# Side-chain recognition between a minibinder and NADH-quinone oxidoreductase subunit C

The target is NADH-quinone oxidoreductase subunit C from Bacillales.

Target sequence: MEEHVQLTPLERYVTRIGEKFGESAIENAYINELAKHVPTLVIQKEQWKEVARFLKEDESLHFEYLSNLHGIDYEDRMEMYYHFYSYKHRQNLAVKIVLPRENPSVCSVAEIWGGADWSERETYDLLGIHFAGHPNLTRIMLPDDWVGYPLRKDYVEYDEEV

Starting binder sequence: GIFDKFAKQVEKNLEILKNTEDDKEKAKLLIELEISYYEMKKLAKTEEEKKIYRKLIREYLKDGKKTIDPNPEEISYLYEEVNREIGEKLNQ

Modelled complex:
Amino acid sequence: MEEHVQLTPLERYVTRIGEKFGESAIENAYINELAKHVPTLVIQKEQWKEVARFLKEDESLHFEYLSNLHGIDYEDRMEMYYHFYSYKHRQNLAVKIVLPRENPSVCSVAEIWGGADWSERETYDLLGIHFAGHPNLTRIMLPDDWVGYPLRKDYVEYDEEV
Amino acid sequence: GIFDKFAKQVEKNLEILKNTEDDKEKAKLLIELEISYYEMKKLAKTEEEKKIYRKLIREYLKDGKKTIDPNPEEISYLYEEVNREIGEKLNQ
Repeated sequence: MEEHVQLTPLERYVTRIGEKFGESAIENAYINELAKHVPTLVIQKEQWKEVARFLKEDESLHFEYLSNLHGIDYEDRMEMYYHFYSYKHRQNLAVKIVLPRENPSVCSVAEIWGGADWSERETYDLLGIHFAGHPNLTRIMLPDDWVGYPLRKDYVEYDEEV
Repeated sequence: GIFDKFAKQVEKNLEILKNTEDDKEKAKLLIELEISYYEMKKLAKTEEEKKIYRKLIREYLKDGKKTIDPNPEEISYLYEEVNREIGEKLNQ
């Protein structure tokens, strides 16, 4: 007789997303001990936009709030990292999307969460990750004619034009 | 003018950032810097203002882009925490 009938939040997310998109949509699932034990899913980039829409629209998930997104340069790859919260269910979720370092691109979620608009532009401006479908993906911090993406780990300090 | 206000704020925040060891305070400073640079980009009209803006961008790239933490996932959590604190304050 099983005594642990209720699923953890992470198990529930994995089950629900797997039912909708298949198990291959989830590349990994873990509890992030370094980030206050937030349940974390690694989602296949090709399915990200549809999974993202499902995260917001599914009644059992219902992640109304995207609290932060951040790009990370690991030299051999890029990653996107998203933090979500469901006020309805009082549950959090982090999502990670692994990108190739050469020509990194992922679907924009700005039409799903308006708060992503600014943060995707920031990520593009500083890291050079492209967000397919973003309505206005232009630089916000650096001059428009600036060459390169300064948060990349291989970026050379700009002072060649003395 | 308004441009000069943001330029002085950037100079001040870059100096504070150099001397800040707390990662959460670094995250707050970086958010404020990004906003200030966005405003300066929009406001710079004269060649003198454009030169100041570009000079401060170069200072940011030398000083402000230093890694806050070698664990980028932990850094992302700090930004989420700062954003949540802003939301709690507004809900008071």

All structures and effects on binding described here are computed by a prediction model, and none has been measured in a laboratory.

## Helix 4 and the target's strands

The first mutant, G87H, changes a glycine in the binder's helix 4 that has no lasting contact with the target. The replacement is computed to be favorable, and the mutant becomes the incumbent, the design on which further mutants are built and against which they are judged. His87 lies against the target's Tyr65 and Tyr87, while the binder's Asn83 and Arg84 also gain contact with Tyr65. A side chain here probably covers aromatic surface that glycine leaves bare, and may steady the helix too.

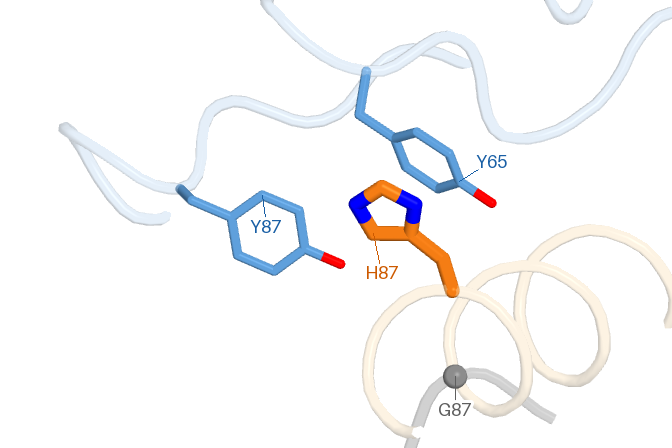
G87H beside the target's Tyr65 and Tyr87, with the old side chain in gray, the new one in orange and target residues in blue. The close-ups each come from a single predicted structure, whose polar contacts are dashed; only those that persist from model to model count as bonds in the text.

E80H replaces a helix 4 glutamate that rests against the target's Ser67 and His83. Predicted affinity increases, making this the new incumbent. His80 keeps both neighbors and adds a hydrogen bond to Ser67. The imidazole ring plausibly suits this polar patch because it offers a flat surface and a hydrogen bond without burying a negative charge.

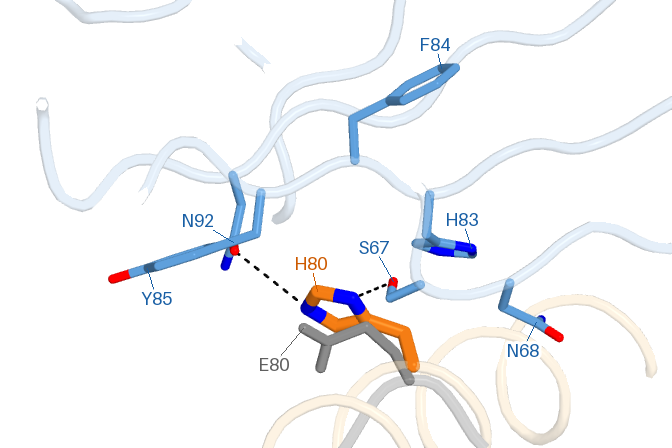
E80H with the target's Ser67, Asn68, His83 and Tyr85.

In H87M, methionine succeeds the histidine that touches the target's Tyr65 and Tyr87 and now hydrogen-bonds to the latter. Predicted affinity is about the same, so His87 stays. Methionine reaches only Tyr65, which suggests that covering this ring matters more than the bond to Tyr87.

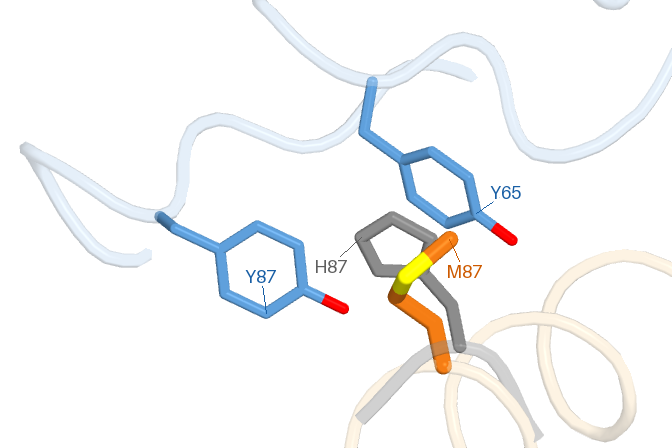
H87M with the target's Tyr65 and Tyr87.

The binder's Asn83, changed in N83H, hydrogen-bonds to the backbone of the target's Ser67, and through its own backbone to Tyr65. The replacement is expected to hurt and is not kept. Histidine preserves the link to Tyr65 but merely leans on Ser67. Farther off, the binder's Lys65 and Asp69 lose polar contacts with the target's loop from Pro150 to Lys153. A small amide probably meets the strand's backbone at a geometry that the larger ring cannot match.

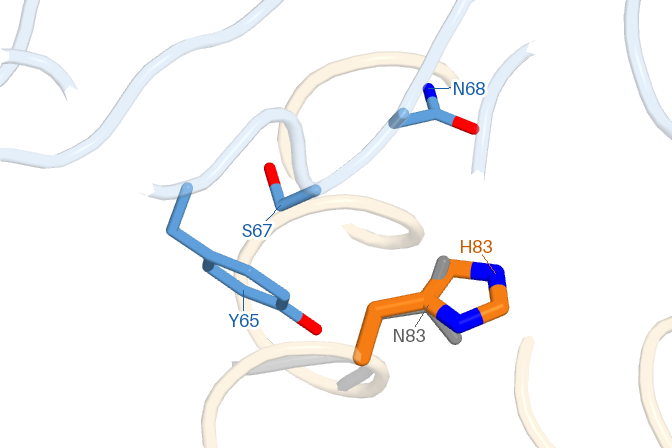
N83H with the target's Tyr65, Ser67 and Asn68.

H80L+R84L changes two polar residues of helix 4. His80 bonds to the target's Ser67 and touches His83, while Arg84 lies along Tyr65 and Tyr85 and bonds to Asn92. Predicted affinity is far lower, and the incumbent stands. The leucines retain contact with Ser67, His83 and Tyr85, but the bonds to Ser67 and Asn92 vanish, as does the contact from position 84 to Tyr65. Nonpolar bulk seems a poor substitute for polar groups on this face, although the loss cannot be assigned to either replacement alone.

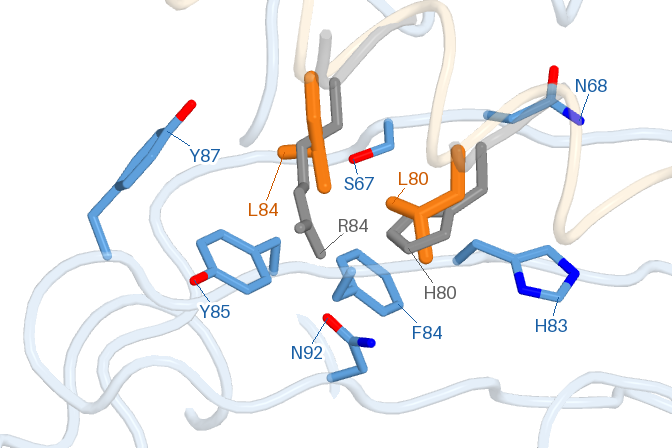
H80L+R84L with the target's Ser67, His83, Tyr85 and Asn92.

Y79L removes a binder ring that sits against the target's Asn68 and His70. The predicted effect is neutral, and Tyr79 is retained. Leucine touches only Asn68, so the ring's contact with His70 appears dispensable.

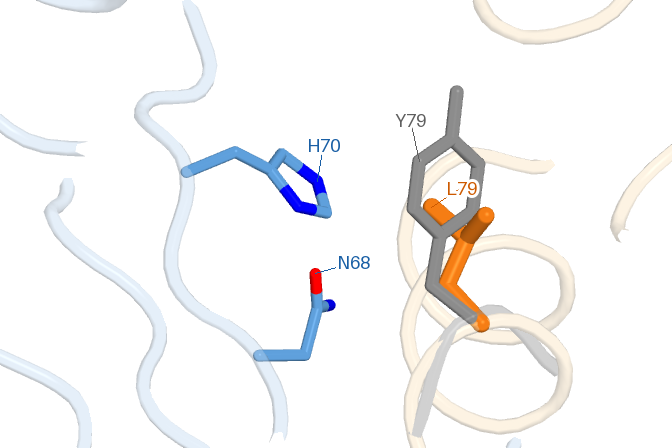
Y79L with the target's Asn68 and His70.

## Helices 2 and 3 around Glu122 and Met141 of the target

Y38L+G64K alters two helices at once. Tyr38, in the binder's helix 2, rests on the target's Trp118 and Ile140, whereas Gly64, in helix 3, has no persistent partner. The pair is computed to be favorable, and both replacements enter the incumbent. Leu38 keeps the tyrosine's hydrophobic neighbors, and Lys64 extends along the target's Leu151 and forms a salt bridge with Glu122. Filling the space beside Leu151 may help, as may a more compact residue against Trp118, but neither replacement is tested alone.

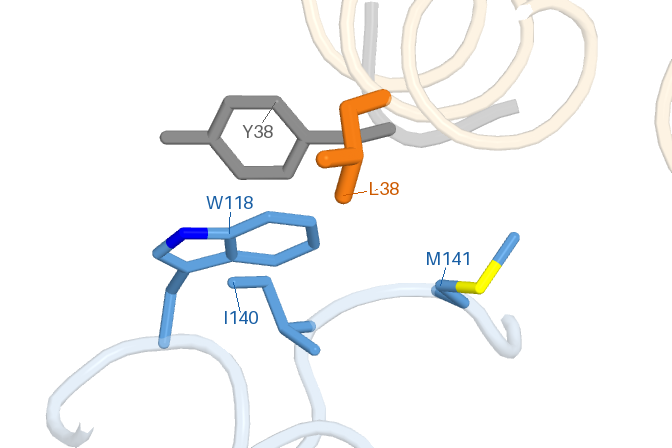
Y38L with the target's Trp118, Ile140 and Met141.

K41R concerns a helix 2 lysine that runs past the target's Ile140 and Met141, bonds to the backbone of Leu142 and pairs with Asp144. Predicted affinity hardly moves, and lysine remains. Arginine reproduces all these interactions, so either long, positively charged side chain seems to serve.

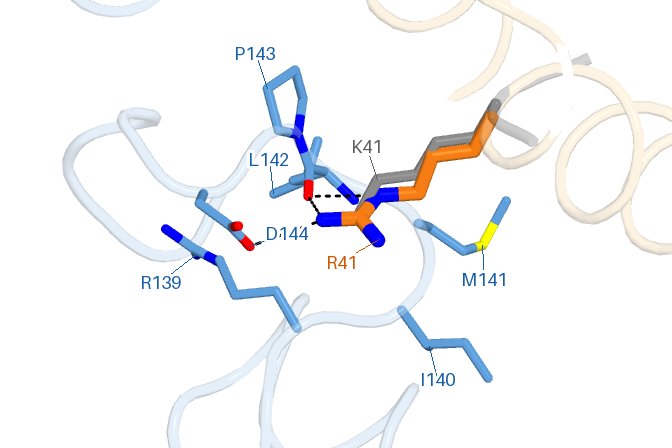
K41R with the target's Ile140, Met141, Leu142 and Asp144.

## The flanks of helix 4 and position 64

In Y77N+R84K, the binder gives up a tyrosine touching the target's Ala35, Lys36, Val38 and His83, and an arginine lying on Tyr65 and Tyr85. The pair is expected neither to help nor to hurt and is set aside. Asn77 reaches only Ala35 and Lys36, while Lys84 keeps both tyrosines and adds the target's Tyr87. Either the large ring at 77 contributes little, or the lysine offsets its loss.

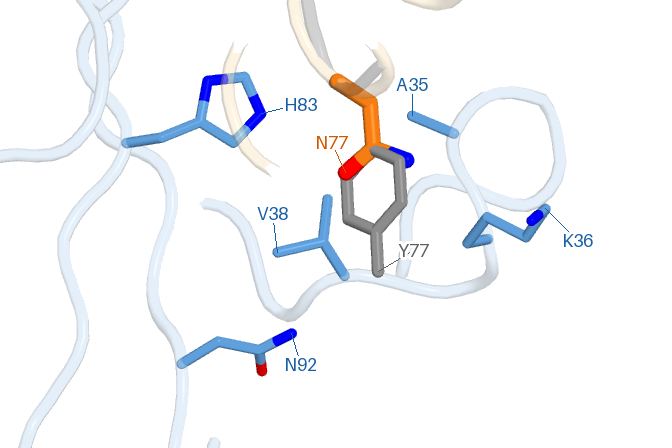
Y77N with the target's Ala35, Lys36, Val38 and His83.

The binder's Ser76 hydrogen-bonds to the target's Asn68, His70 and His83 and touches Tyr81. With S76L, predicted affinity is essentially unchanged, so serine stays. Leucine keeps the bond from its backbone to Asn68 and nestles among His70, Ile72 and Tyr81. The added nonpolar contact probably compensates for the missing hydroxyl.

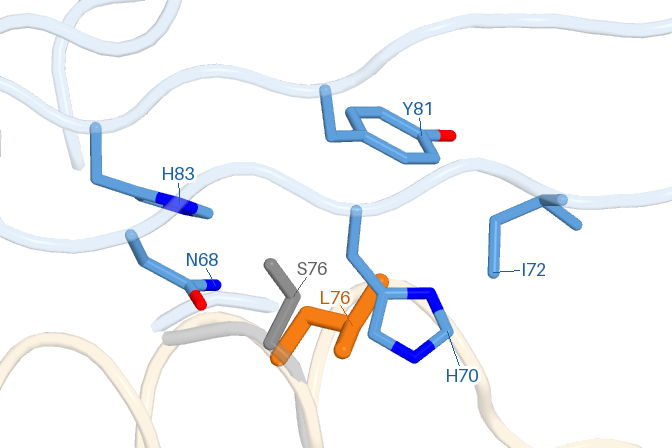
S76L with the target's Asn68, His70, Ile72, Tyr81 and His83.

K64F+R84K replaces the binder lysine that meets the target's Glu122 and Leu151, together with the arginine on Tyr65 and Tyr85. The computed effect is negligible, and neither replacement is adopted. Phe64 stays against Leu151 without a salt bridge, and Lys84 again spans Tyr65, Tyr85 and Tyr87. Unless the two changes cancel, occupying the space at 64 seems to count for more than carrying a charge there.

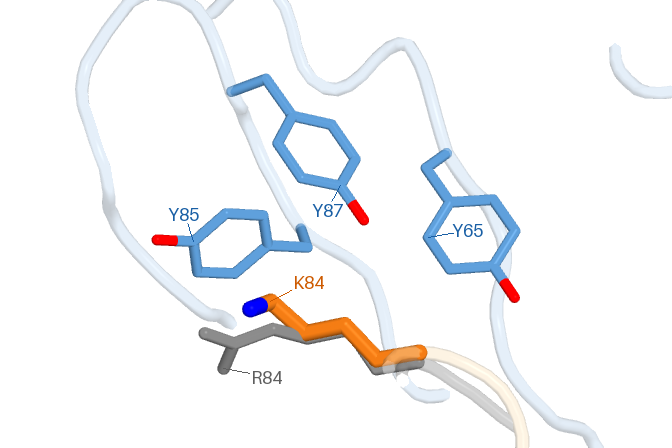
R84K with the target's Tyr65, Tyr85 and Tyr87.

E73D shortens a binder glutamate that bonds to the target's Asn32 and Tyr74, touches Tyr81 and forms a salt bridge with Lys96, all close to the like-charged Glu79. Predicted affinity holds level, leaving Glu73 in place. Aspartate keeps Asn32, Tyr81 and Lys96, losing the Tyr74 bond but also the proximity to Glu79. Either acid apparently supplies what the site needs.

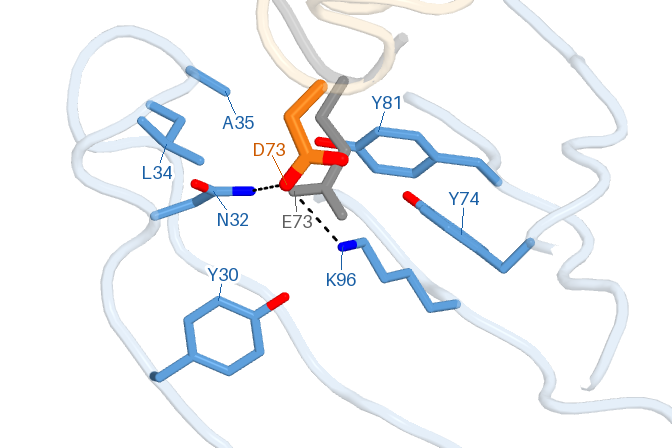
E73D with the target's Asn32, Tyr74, Tyr81 and Lys96.

## The loop around the target's Trp146 and its surroundings

Arg54, in the binder's helix 3, lies over the target's Pro143 and Trp146 and pairs with Asp145 and Asp159. R54K is computed to make no real difference and is not carried forward. Lysine loses only Asp159, suggesting that this salt bridge adds little once Asp145 is engaged.

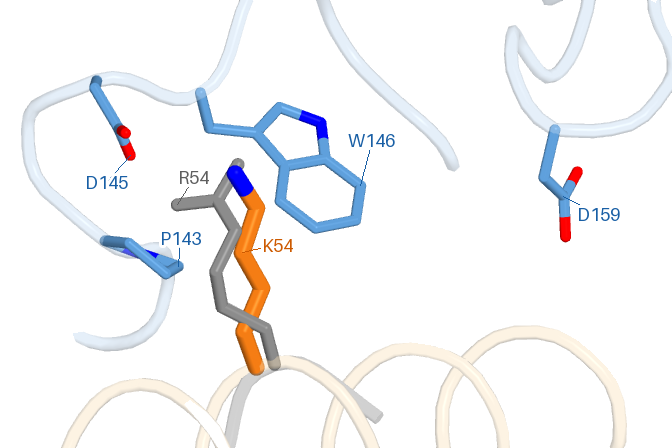
R54K with the target's Pro143, Asp145, Trp146 and Asp159.

I57M exchanges a helix 3 isoleucine that touches the target's Trp146. Predicted affinity is similar, and Ile57 stays. Methionine turns to the target's Met141 and Leu142, while the binder's Leu61 picks up Trp146. This hydrophobic patch seems to accept more than one arrangement.

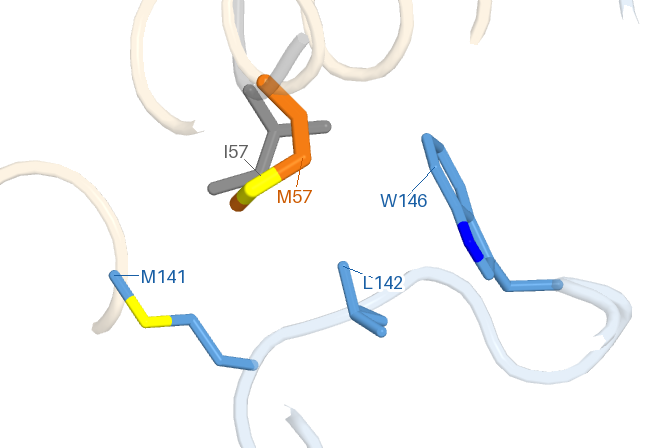
I57M with the target's Met141, Leu142 and Trp146.

I57V+Y79V shrinks both that isoleucine beside the target's Trp146 and the tyrosine beside Asn68 and His70. The predicted effect is neither positive nor negative, so the incumbent is unchanged. Val57 meets Met141 and Leu142, and Val79 touches only Asn68. In line with the single replacements at these positions, neither appears to demand an exact shape.

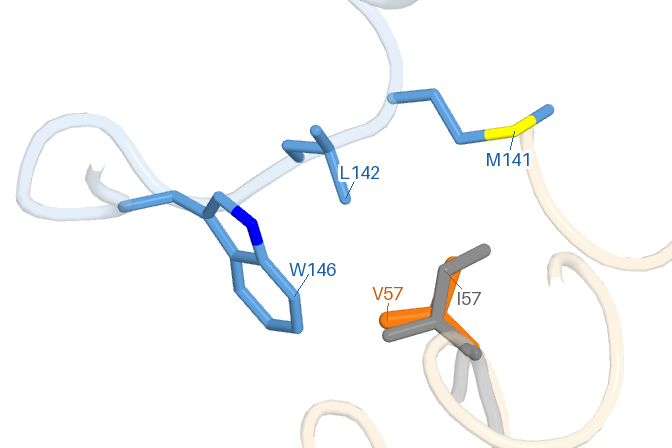
I57V with the target's Met141, Leu142 and Trp146.

R58F+P72A involves a binder arginine that rests on the target's Trp146 and pairs with Asp159, and a binder proline against Ile72 and Tyr74. Predicted affinity neither increases nor decreases appreciably, and both original residues remain. Phe58 touches Trp146 and Glu157, and Ala72 retains only Ile72. The lost contacts may be minor, or may be balanced as the binder's Ile57 and Leu61 gain contact with the target's Leu142.

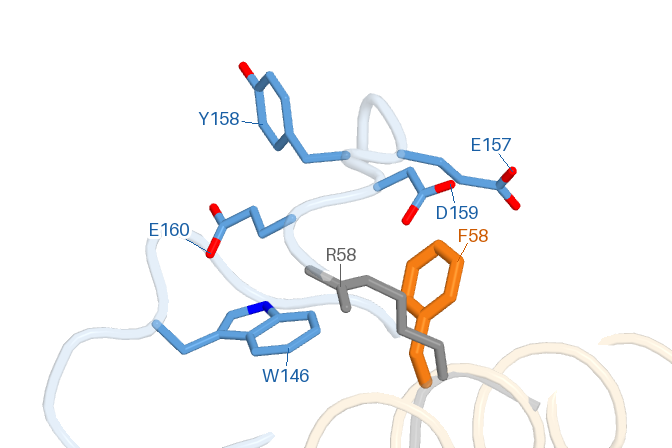
R58F with the target's Trp146, Glu157 and Asp159.

E34Y removes a negative charge from helix 2, where Glu34 touches the target's Met141 and the like-charged Glu122. The replacement is computed to be neutral and is not kept. Tyrosine has the same neighbors without the repulsion, and the contacts do not explain why this brings no gain.

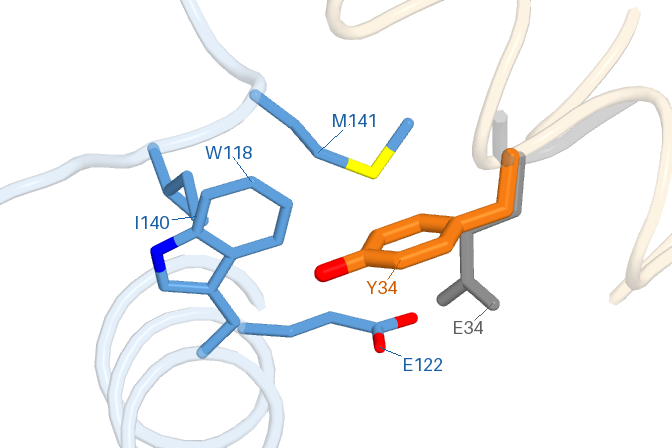
E34Y with the target's Trp118, Glu122, Ile140 and Met141.

## What the target wants from a binder

The best design overall carries Y38L+G64K+E80H+G87H. Its predicted affinity is far higher than that of the starting binder, and its interface is modelled with confidence.

Final binder sequence: GIFDKFAKQVEKNLEILKNTEDDKEKAKLLIELEISYLEMKKLAKTEEEKKIYRKLIREYLKDKKKTIDPNPEEISYLYHEVNREIHEKLNQ

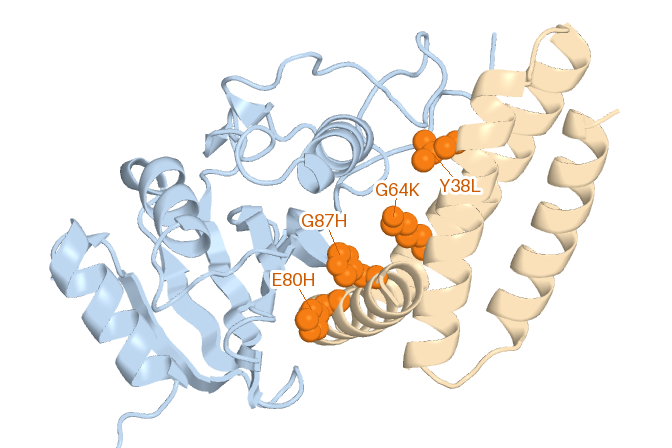
The final complex, with the target in pale blue, the binder in pale orange and the side chains that differ from the start as orange spheres.

The predictions are most sensitive to the stretch of helix 4 that faces the target's Tyr65, Ser67, His83 and Tyr85. They favor histidine at binder position 80 and asparagine at 83, both hydrogen-bonded to Ser67. Position 84 suits a long basic residue, arginine or apparently lysine, and 87 a side chain that reaches Tyr65, whether histidine or methionine.

On helices 2 and 3, the predictions favor leucine at 38, against the target's Trp118 and Ile140, together with a substantial side chain at 64, against Leu151. Lysine and arginine serve equally at 41 and 54, opposite the target's Asp144 and Asp145, and either acid serves at 73, opposite Lys96. Position 57 accepts several aliphatic side chains, and 34, 76 and 79 tolerate changes of chemistry, as do 58, 72 and 77 in paired replacements.

The choices the predictions disfavor are glutamate at 80, histidine at 83, leucines at 80 and 84 together, glycine at 87, and the combination of Tyr38 with Gly64. Overall, they favor a binder that covers the target's exposed aromatic and aliphatic surfaces while keeping well-placed polar groups around Ser67.